Editing an antibody Fv against archaeal ribosomal protein S8

The target is 30S ribosomal protein S8 from Archaea: MDILSDALNIIRVHKNAGKSECRVHSNKITGEVLKIMQREGYIGQFEQVTEGPSVYFVVKDIGPINDCGTIKPRAPLKAVDVSKAEEQYLPSKDFGVLIITTPKGIVTNKEIKDLKSGGRLVAFIY

The starting Fv, numbered sequentially along each chain: VH: EVQLQQSGAELARPGASVKLSCKASGYLYKRGIIQWVKQRPGQGLEWIGAILPDKGLTRYIQNFKGKATLTADKSSSTAYMQLSSLASEDSAVYYCARIEYDKDDRLKDYWGQGTSVTVSS VL: DIVMTQSPASLSMAIGEKVTIRCITSTDIYGYLNWYQQKPGEPPKLLISEGKILQPGVPSRFSSSGYGTDFVFTIENMLSEDVADYYCLQTYRQGRTFGGGTKLEIK

Co-folded model of the target and the binder:
Amino acid sequence: MDILSDALNIIRVHKNAGKSECRVHSNKITGEVLKIMQREGYIGQFEQVTEGPSVYFVVKDIGPINDCGTIKPRAPLKAVDVSKAEEQYLPSKDFGVLIITTPKGIVTNKEIKDLKSGGRLVAFIY
Amino acid sequence: EVQLQQSGAELARPGASVKLSCKASGYLYKRGIIQWVKQRPGQGLEWIGAILPDKGLTRYIQNFKGKATLTADKSSSTAYMQLSSLASEDSAVYYCARIEYDKDDRLKDYWGQGTSVTVSS
Amino acid sequence: DIVMTQSPASLSMAIGEKVTIRCITSTDIYGYLNWYQQKPGEPPKLLISEGKILQPGVPSRFSSSGYGTDFVFTIENMLSEDVADYYCLQTYRQGRTFGGGTKLEIK
Repeated sequence: MDILSDALNIIRVHKNAGKSECRVHSNKITGEVLKIMQREGYIGQFEQVTEGPSVYFVVKDIGPINDCGTIKPRAPLKAVDVSKAEEQYLPSKDFGVLIITTPKGIVTNKEIKDLKSGGRLVAFIY
Repeated sequence: EVQLQQSGAELARPGASVKLSCKASGYLYKRGIIQWVKQRPGQGLEWIGAILPDKGLTRYIQNFKGKATLTADKSSSTAYMQLSSLASEDSAVYYCARIEYDKDDRLKDYWGQGTSVTVSS
Repeated sequence: DIVMTQSPASLSMAIGEKVTIRCITSTDIYGYLNWYQQKPGEPPKLLISEGKILQPGVPSRFSSSGYGTDFVFTIENMLSEDVADYYCLQTYRQGRTFGGGTKLEIK
């Protein structure tokens, strides 16, 4: 299980236990996913903390997350198939977000529809 | 054609709660979303939140967290909004709106007639 | 939350004139913007959805332009039936927000 998968699982478990914050291991993709989650209102602030050789994100104010997780394998996603992926992984087209990698970085399902490019599915949050 | 029937006008005292309803009729595509919108007299529209009735999943704008609680009864095709701790600024018309996509992914947008809530001091 | 700054707040136009309403967003929302019309005593009506899509039954004199943070709603050749309040709504984020509205009047 990778760092992002562990991070999303930790967030989901803490939310289900009624806890308002948690700590997850830091890496680049996890930081980018947390930024999206923050701007969409799924979490509040998060900050990077260094403890010895380890770097963590402290995630505060875990918000209204119904479910989140990684999508494995990171399946190729053609631009024409974005709506099908929304139907498969989200409860509705207009409810939740998909996280997608592209050569230009991490984007959401709404952003990739606008770019009309392909990528690889990474995660869902709703 | 989908129609949304909202409950009748409410008169409430400060500090009370009211529960507004929004009943959908007609052919409903699955995964439709019910949105709620506030409009104070002579003022603009404020988006409150949305509910996905199929799974009871909700989303709120920050200003309405704790003020509004959205629920749904899937068997009766009725969505509800409870407003708590009523104050004079809660006096408004409240609309529900259903957004759905048909089998061809065409957007369908339906609105209820609105429910007036008056909070008398 | 995304702040939607809609201007002007009110506008008086003669019949046949071009109406222009602007909506500025606090962040890039790409093309994820709706335009609504609301006549007195009525619920809002969706005129133009995301991607500048004109809804069925809406006359072609209505249009939307812009992308990113700056959007313009246009009515060519204003008619008396166009007297209403108009609102933009961003649909980019899960928490949606309306612009402040524009009251459109004759003269």

All structures and outcomes here are model predictions rather than experimental measurements.

The first variant was heavy-chain I99L, at a CDR-H3 position that only grazed target D94. It left predicted binding about where it was. The leucine made no lasting contact, so the shape of this side chain probably mattered little. The parent sequence, meaning the best design so far, stayed unchanged.

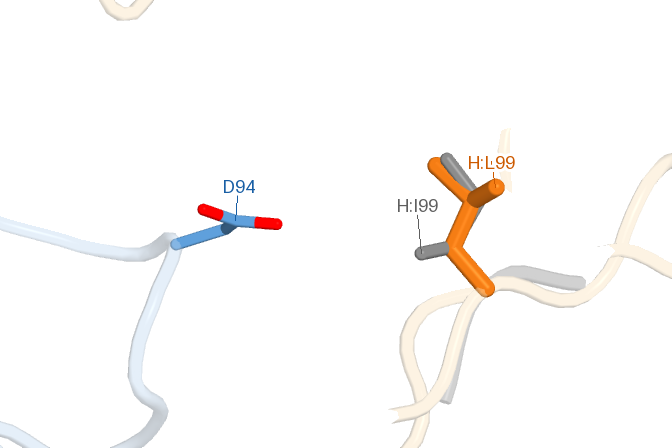
Heavy-chain I99L near target D94, with the old side chain gray, the new one orange and the target blue. Throughout, dashed lines are the polar contacts of just the one model drawn; only those that persist from model to model count as bonds in the text.

Next came light-chain Y32E + Q94Y. Y32, in CDR-L1, hydrogen-bonded to the backbone of target K110, and Q94, in CDR-L3, to target E40 and the G96 backbone. Binding dropped, per the model. The glutamate still touched K110 and the new tyrosine lay against target D94 and F95, but those hydrogen bonds were gone. Nearby charge and aromatic bulk were apparently poor substitutes.

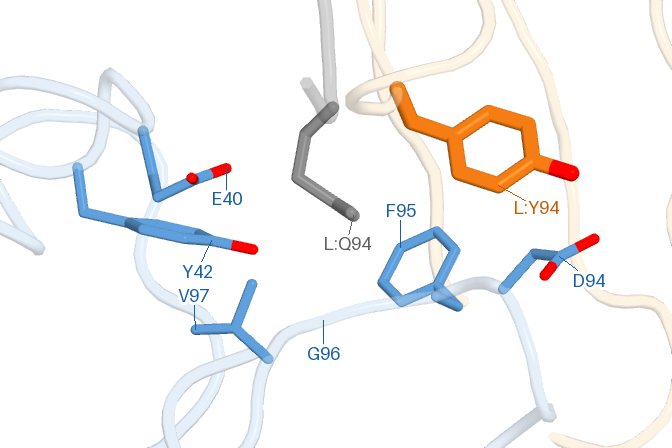
Light-chain Q94Y with target E40, D94, F95 and G96.

In heavy-chain R59N + light-chain R93W, the first arginine (CDR-H2) had rested on target F95 and the second (CDR-L3) on target R39 and E40. The pair weakened predicted binding. Asparagine kept the F95 contact, while tryptophan touched R39 but not E40. Removing the like-charge pairing with R39 might have looked helpful, but the lost contact with acidic E40 may have mattered more.

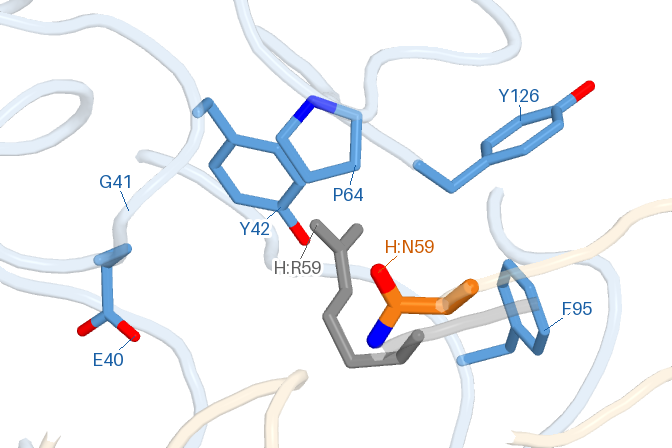
Heavy-chain R59N with target Y42, P64 and F95.

The following variant was heavy-chain R31N + L57K + R59Q with light-chain Y30R. R31 (CDR-H1) hydrogen-bonded to the target's E87 backbone and S92, L57 (CDR-H2) covered target N66, P91, F95 and Y126, R59 touched F95, and Y30 (CDR-L1) met target E111 and D114. The computed outcome was a steep decline. Asparagine lost the E87 bond and lysine lost P91, although the new light-chain arginine formed a salt bridge with D114. A charge on that largely hydrophobic patch plausibly contributed.

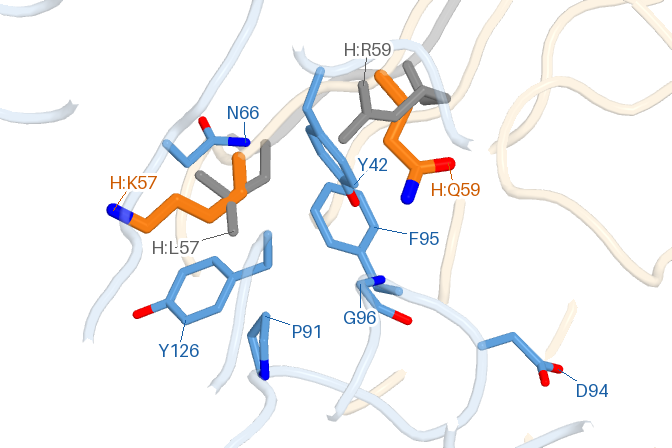
Heavy-chain L57K + R59Q with target N66, P91, F95 and Y126.

Another variant combined heavy-chain L57I + Y101F with light-chain Y30E + Y92L. L57 and Y30 had the contacts just described, Y101 (CDR-H3) touched target K93 and hydrogen-bonded to D94, and Y92 (CDR-L3) hydrogen-bonded to target R39 and E111. Predicted binding hardly moved. Isoleucine covered the same patch, phenylalanine retained K93, and glutamate bonded to the target's I112 backbone while sitting near like-charged D114. The Y101 and Y92 hydrogen bonds vanished, so they were either dispensable or compensated for.

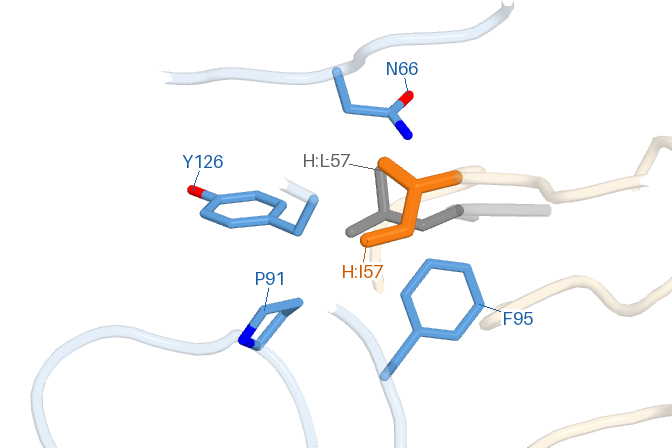
Heavy-chain L57I with target N66, P91, F95 and Y126.

Heavy-chain L57Y was tried alone, replacing the leucine over target N66, P91, F95 and Y126. Binding rose, per the model, and this became the parent sequence. Tyrosine touched the same residues, and light-chain Y32 picked up target D114. A broad ring probably fitted the proline and aromatic side chains better than a small aliphatic group did.

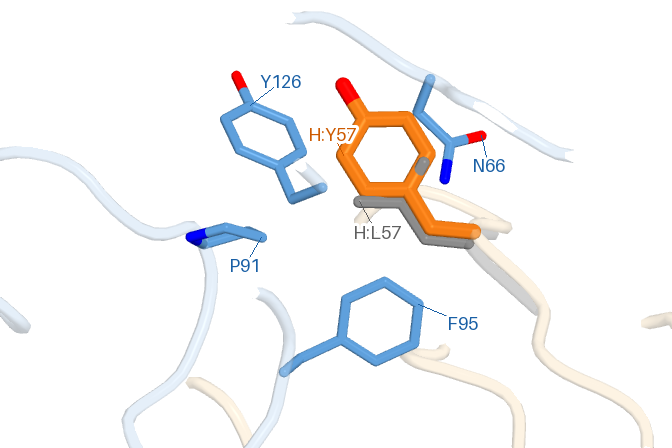
Heavy-chain L57Y with target N66, P91, F95 and Y126.

Heavy-chain R31E + R59G replaced the arginines contacting target E87 and S92 on one side and F95 on the other. It weakened predicted binding. Glutamate only brushed S92, glycine hardly reached F95, and light-chain Q94 lost its bond to target E40. An acid likely suited the surroundings of E87 poorly, though the glycine could share the blame.

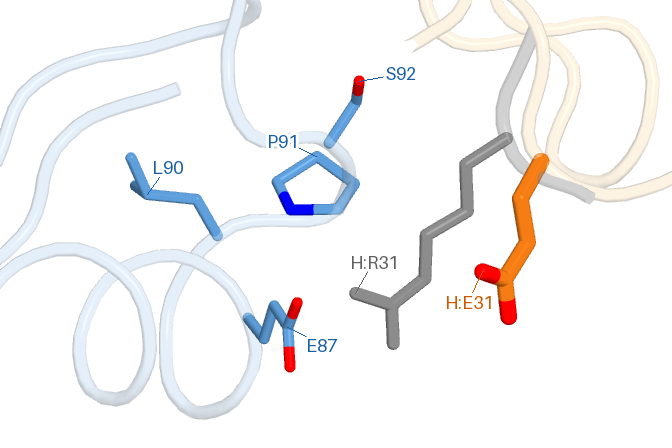
Heavy-chain R31E with target E87, L90, P91 and S92.

Then came heavy-chain I33V + light-chain Y32N. I33, in CDR-H1, lay against target S92 and D94, while Y32 touched target K110 and D114 and bonded to the K110 backbone. The modelled outcome was an improvement, and both edits were carried forward. Valine made little contact, but asparagine kept the K110 bond. The light-chain G31 backbone gained a hydrogen bond to target D114, as did heavy-chain D105 to target S83. Smaller side chains may have let the loops settle differently.

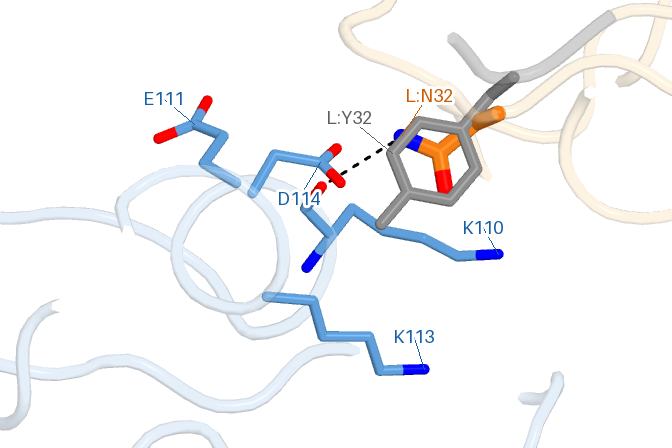
Light-chain Y32N with target K110, E111 and D114.

The next variant was heavy-chain Y101L with light-chain N32F + Y92G + Q94R. Y101 touched target K93, N32 bonded to K110, Y92 met K110 and E111, and Q94 bonded to E40 and G96. Together the edits shifted predicted binding sharply downward. Leucine retained K93, but the hydrogen bonds from all the edited light-chain positions disappeared. New salt bridges from light-chain E50 to target K110 and light-chain R93 to target E111 evidently did not compensate.

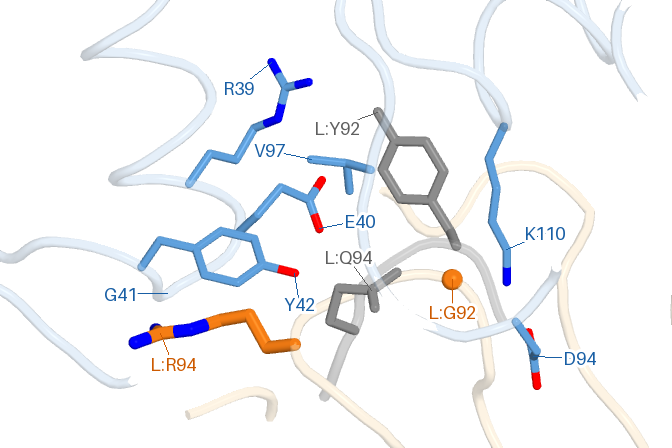
Light-chain Q94R + Y92G with target R39, E40, V97 and K110.

Heavy-chain Y101W + light-chain G31Q altered the ring against target K93 and the glycine whose backbone bonded to target D114. Binding held steady, per the model, and neither edit was kept. Tryptophan reached target D94 as well as K93, while glutamine lost the D114 bond and merely skimmed target K110. A gain and a loss may have cancelled, or both may have been minor.

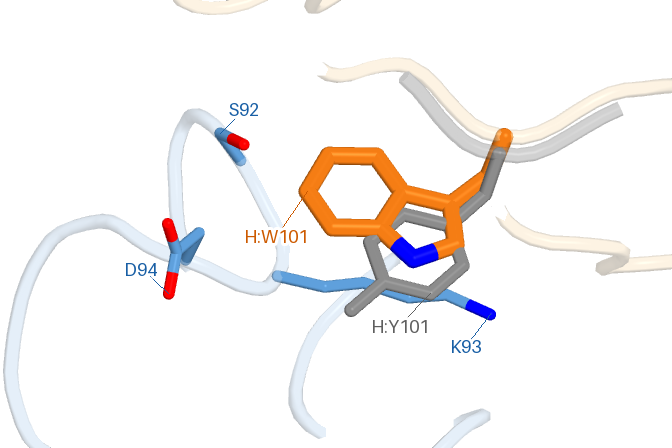
Heavy-chain Y101W with target S92, K93 and D94.

Heavy-chain L52M was then combined with light-chain Y92R + R93D + Q94L. L52 (CDR-H2) rested on target P91, and the CDR-L3 stretch spanned target R39, E40, G96, V97, K110 and E111. This greatly weakened predicted binding. Methionine kept P91, but the new arginine landed beside target R39 and the aspartate beside target E40, pairing like charges in both places. Leucine touched only target F95. Repulsion and the lost glutamine bonds were both plausible causes.

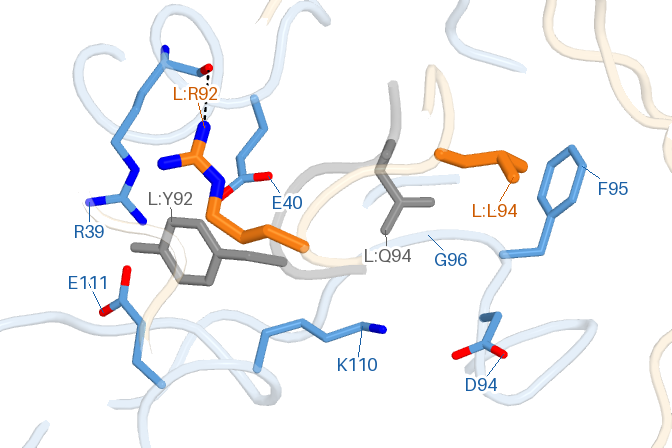
Light-chain Q94L + Y92R with target R39, E40, F95 and G96.

Light-chain T91V changed a CDR-L3 residue that hydrogen-bonded to target K110 through its own backbone. The computed outcome was essentially no change, so the parent sequence stood. Valine made the same bond, as one would expect when the side chain is not involved, and light-chain E50 gained a salt bridge with K110.

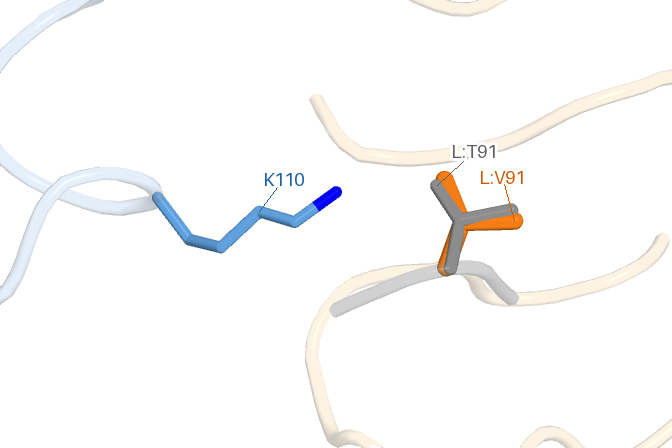
Light-chain T91V with target K110.

In light-chain G31Y + N32G + Y92F + R96A, the old residues had bonded to target D114, K110, E111 and D94, respectively, with R96 (CDR-L3) forming a salt bridge. Predicted binding fell a long way. The new tyrosine and phenylalanine still touched the target but made no hydrogen bonds, and glycine and alanine lost contact. Stripping so many polar interactions probably explained the fall, though no single loss could be blamed.

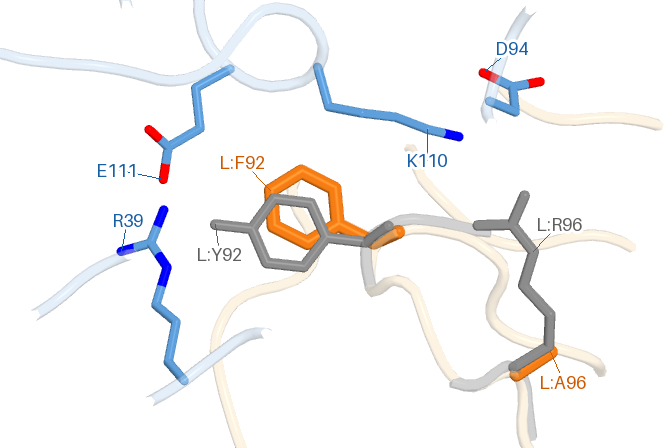
Light-chain Y92F + R96A with target D94, K110 and E111.

Heavy-chain R31V + Y57L was tried with light-chain N32K + Q94Y. R31 bonded to the target's E87 and L90 backbones and S92, Y57 covered the patch around P91, N32 bonded to K110, and Q94 to E40 and G96. Binding dropped heavily, per the model. Valine lost contact, lysine only grazed the like-charged K110, and leucine undid an earlier gain despite touching the same patch. The new tyrosine hydrogen-bonded to target D94, apparently too little to offset all that.

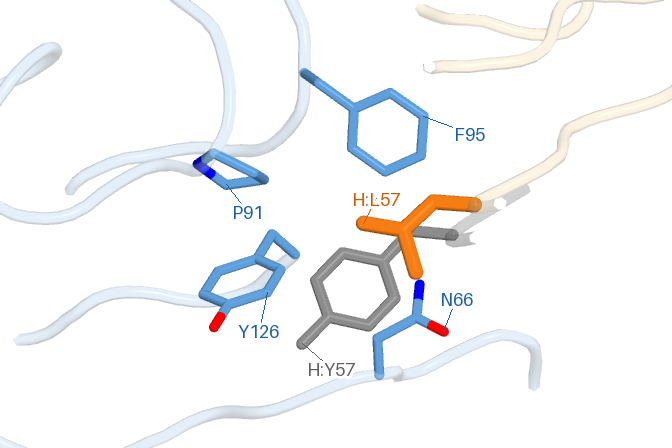
Heavy-chain Y57L with target N66, P91, F95 and Y126.

Heavy-chain Y57H with light-chain Y30H + N32Q + Q94V changed residues facing the target's P91 patch, E111, K110, and E40 and G96, in that order. The variant weakened predicted binding severely. The heavy-chain histidine lost P91, the light-chain histidine kept E111, and valine touched only target F95. Glutamine missed the K110 backbone bond despite carrying an amide like asparagine, which suggested that geometry mattered there as much as chemistry.

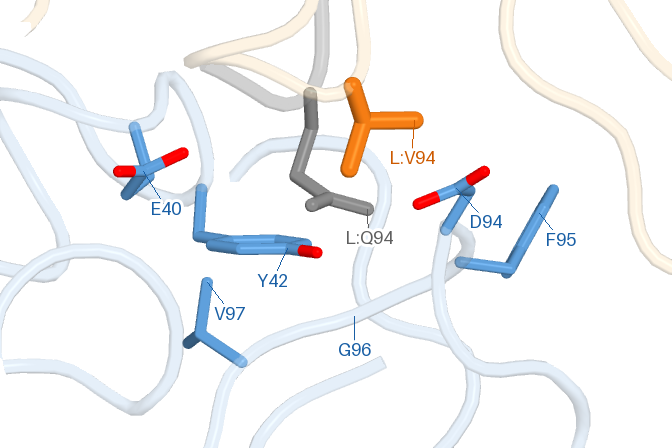
Light-chain Q94V with target E40, F95, G96 and V97.

Heavy-chain T58G + light-chain Y92L replaced a CDR-H2 threonine that brushed target N66 and F95, and the tyrosine touching target K110 and bonded to E111. The modelled outcome was little change, and neither edit was kept. Glycine stayed marginal, while leucine retained K110 and lost E111. Leucine had now been tolerated here twice, suggesting that the tyrosine hydroxyl was not essential.

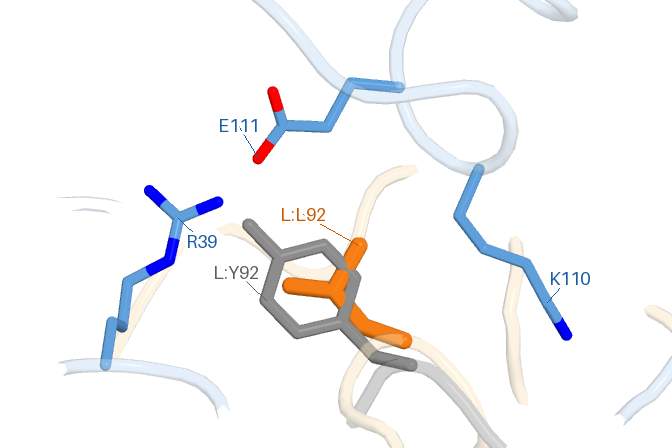
Light-chain Y92L with target R39, K110 and E111.

Heavy-chain K30P + D109V was combined with light-chain T91V + G95L. Only T91 had a lasting contact, its backbone bond to target K110, while K30 (CDR-H1), D109 (CDR-H3) and G95 (CDR-L3) had none. The edits shifted predicted binding favorably and were adopted. The K110 bond survived, leucine grazed target E40, and proline and the heavy-chain valine stayed off the target. Heavy-chain R59 gained hydrogen bonds to the target's E40 backbone and Y42, and contact with P64. The edited residues' own contacts did not explain the gain, and T91V alone had been neutral, so a change in loop positioning was one possibility.

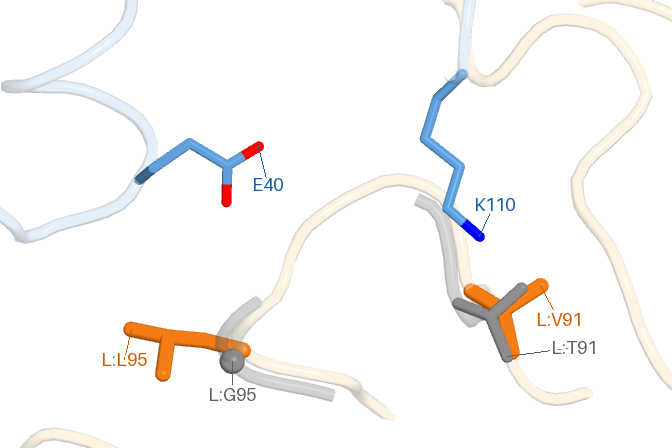
Light-chain T91V + G95L with target E40 and K110.

That variant was the overall best, with a confidently modelled interface and much better predicted binding than the start. It carried heavy-chain K30P + I33V + L57Y + D109V and light-chain Y32N + T91V + G95L.

Its sequence was: VH: EVQLQQSGAELARPGASVKLSCKASGYLYPRGVIQWVKQRPGQGLEWIGAILPDKGYTRYIQNFKGKATLTADKSSSTAYMQLSSLASEDSAVYYCARIEYDKDDRLKVYWGQGTSVTVSS VL: DIVMTQSPASLSMAIGEKVTIRCITSTDIYGNLNWYQQKPGEPPKLLISEGKILQPGVPSRFSSSGYGTDFVFTIENMLSEDVADYYCLQVYRQLRTFGGGTKLEIK

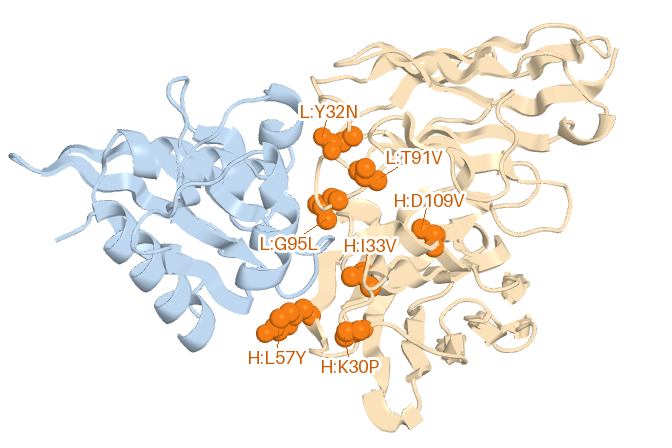
The final complex, with the target pale blue, the binder pale orange and side chains that differ from the start as orange spheres.

For this target, the predictions favor tyrosine at heavy-chain 57, over target N66, P91, F95 and Y126. This was the only gain isolated to one edit. They also favor arginine at heavy-chain 31 to reach the target's E87 backbone, arginine at heavy-chain 59 beside target E40, Y42 and F95, and glutamine at light-chain 94 to bond with target E40 and G96. Every variant replacing one of those three fared worse, although always with other edits present. Light-chain 32 appears to need a side chain that can hydrogen-bond to the target's K110 backbone, as asparagine and tyrosine did.

On thinner evidence, the predictions favor keeping light-chain R93 by target E40 and light-chain R96 by target D94. There was more latitude for an aromatic at heavy-chain 101, tyrosine or leucine at light-chain 92, and threonine or valine at light-chain 91. The things to avoid appear to be charge on the target's P91 and F95 patch, acids facing target E40 or E87, and trading well-placed hydrogen bonds for bulk or a new salt bridge.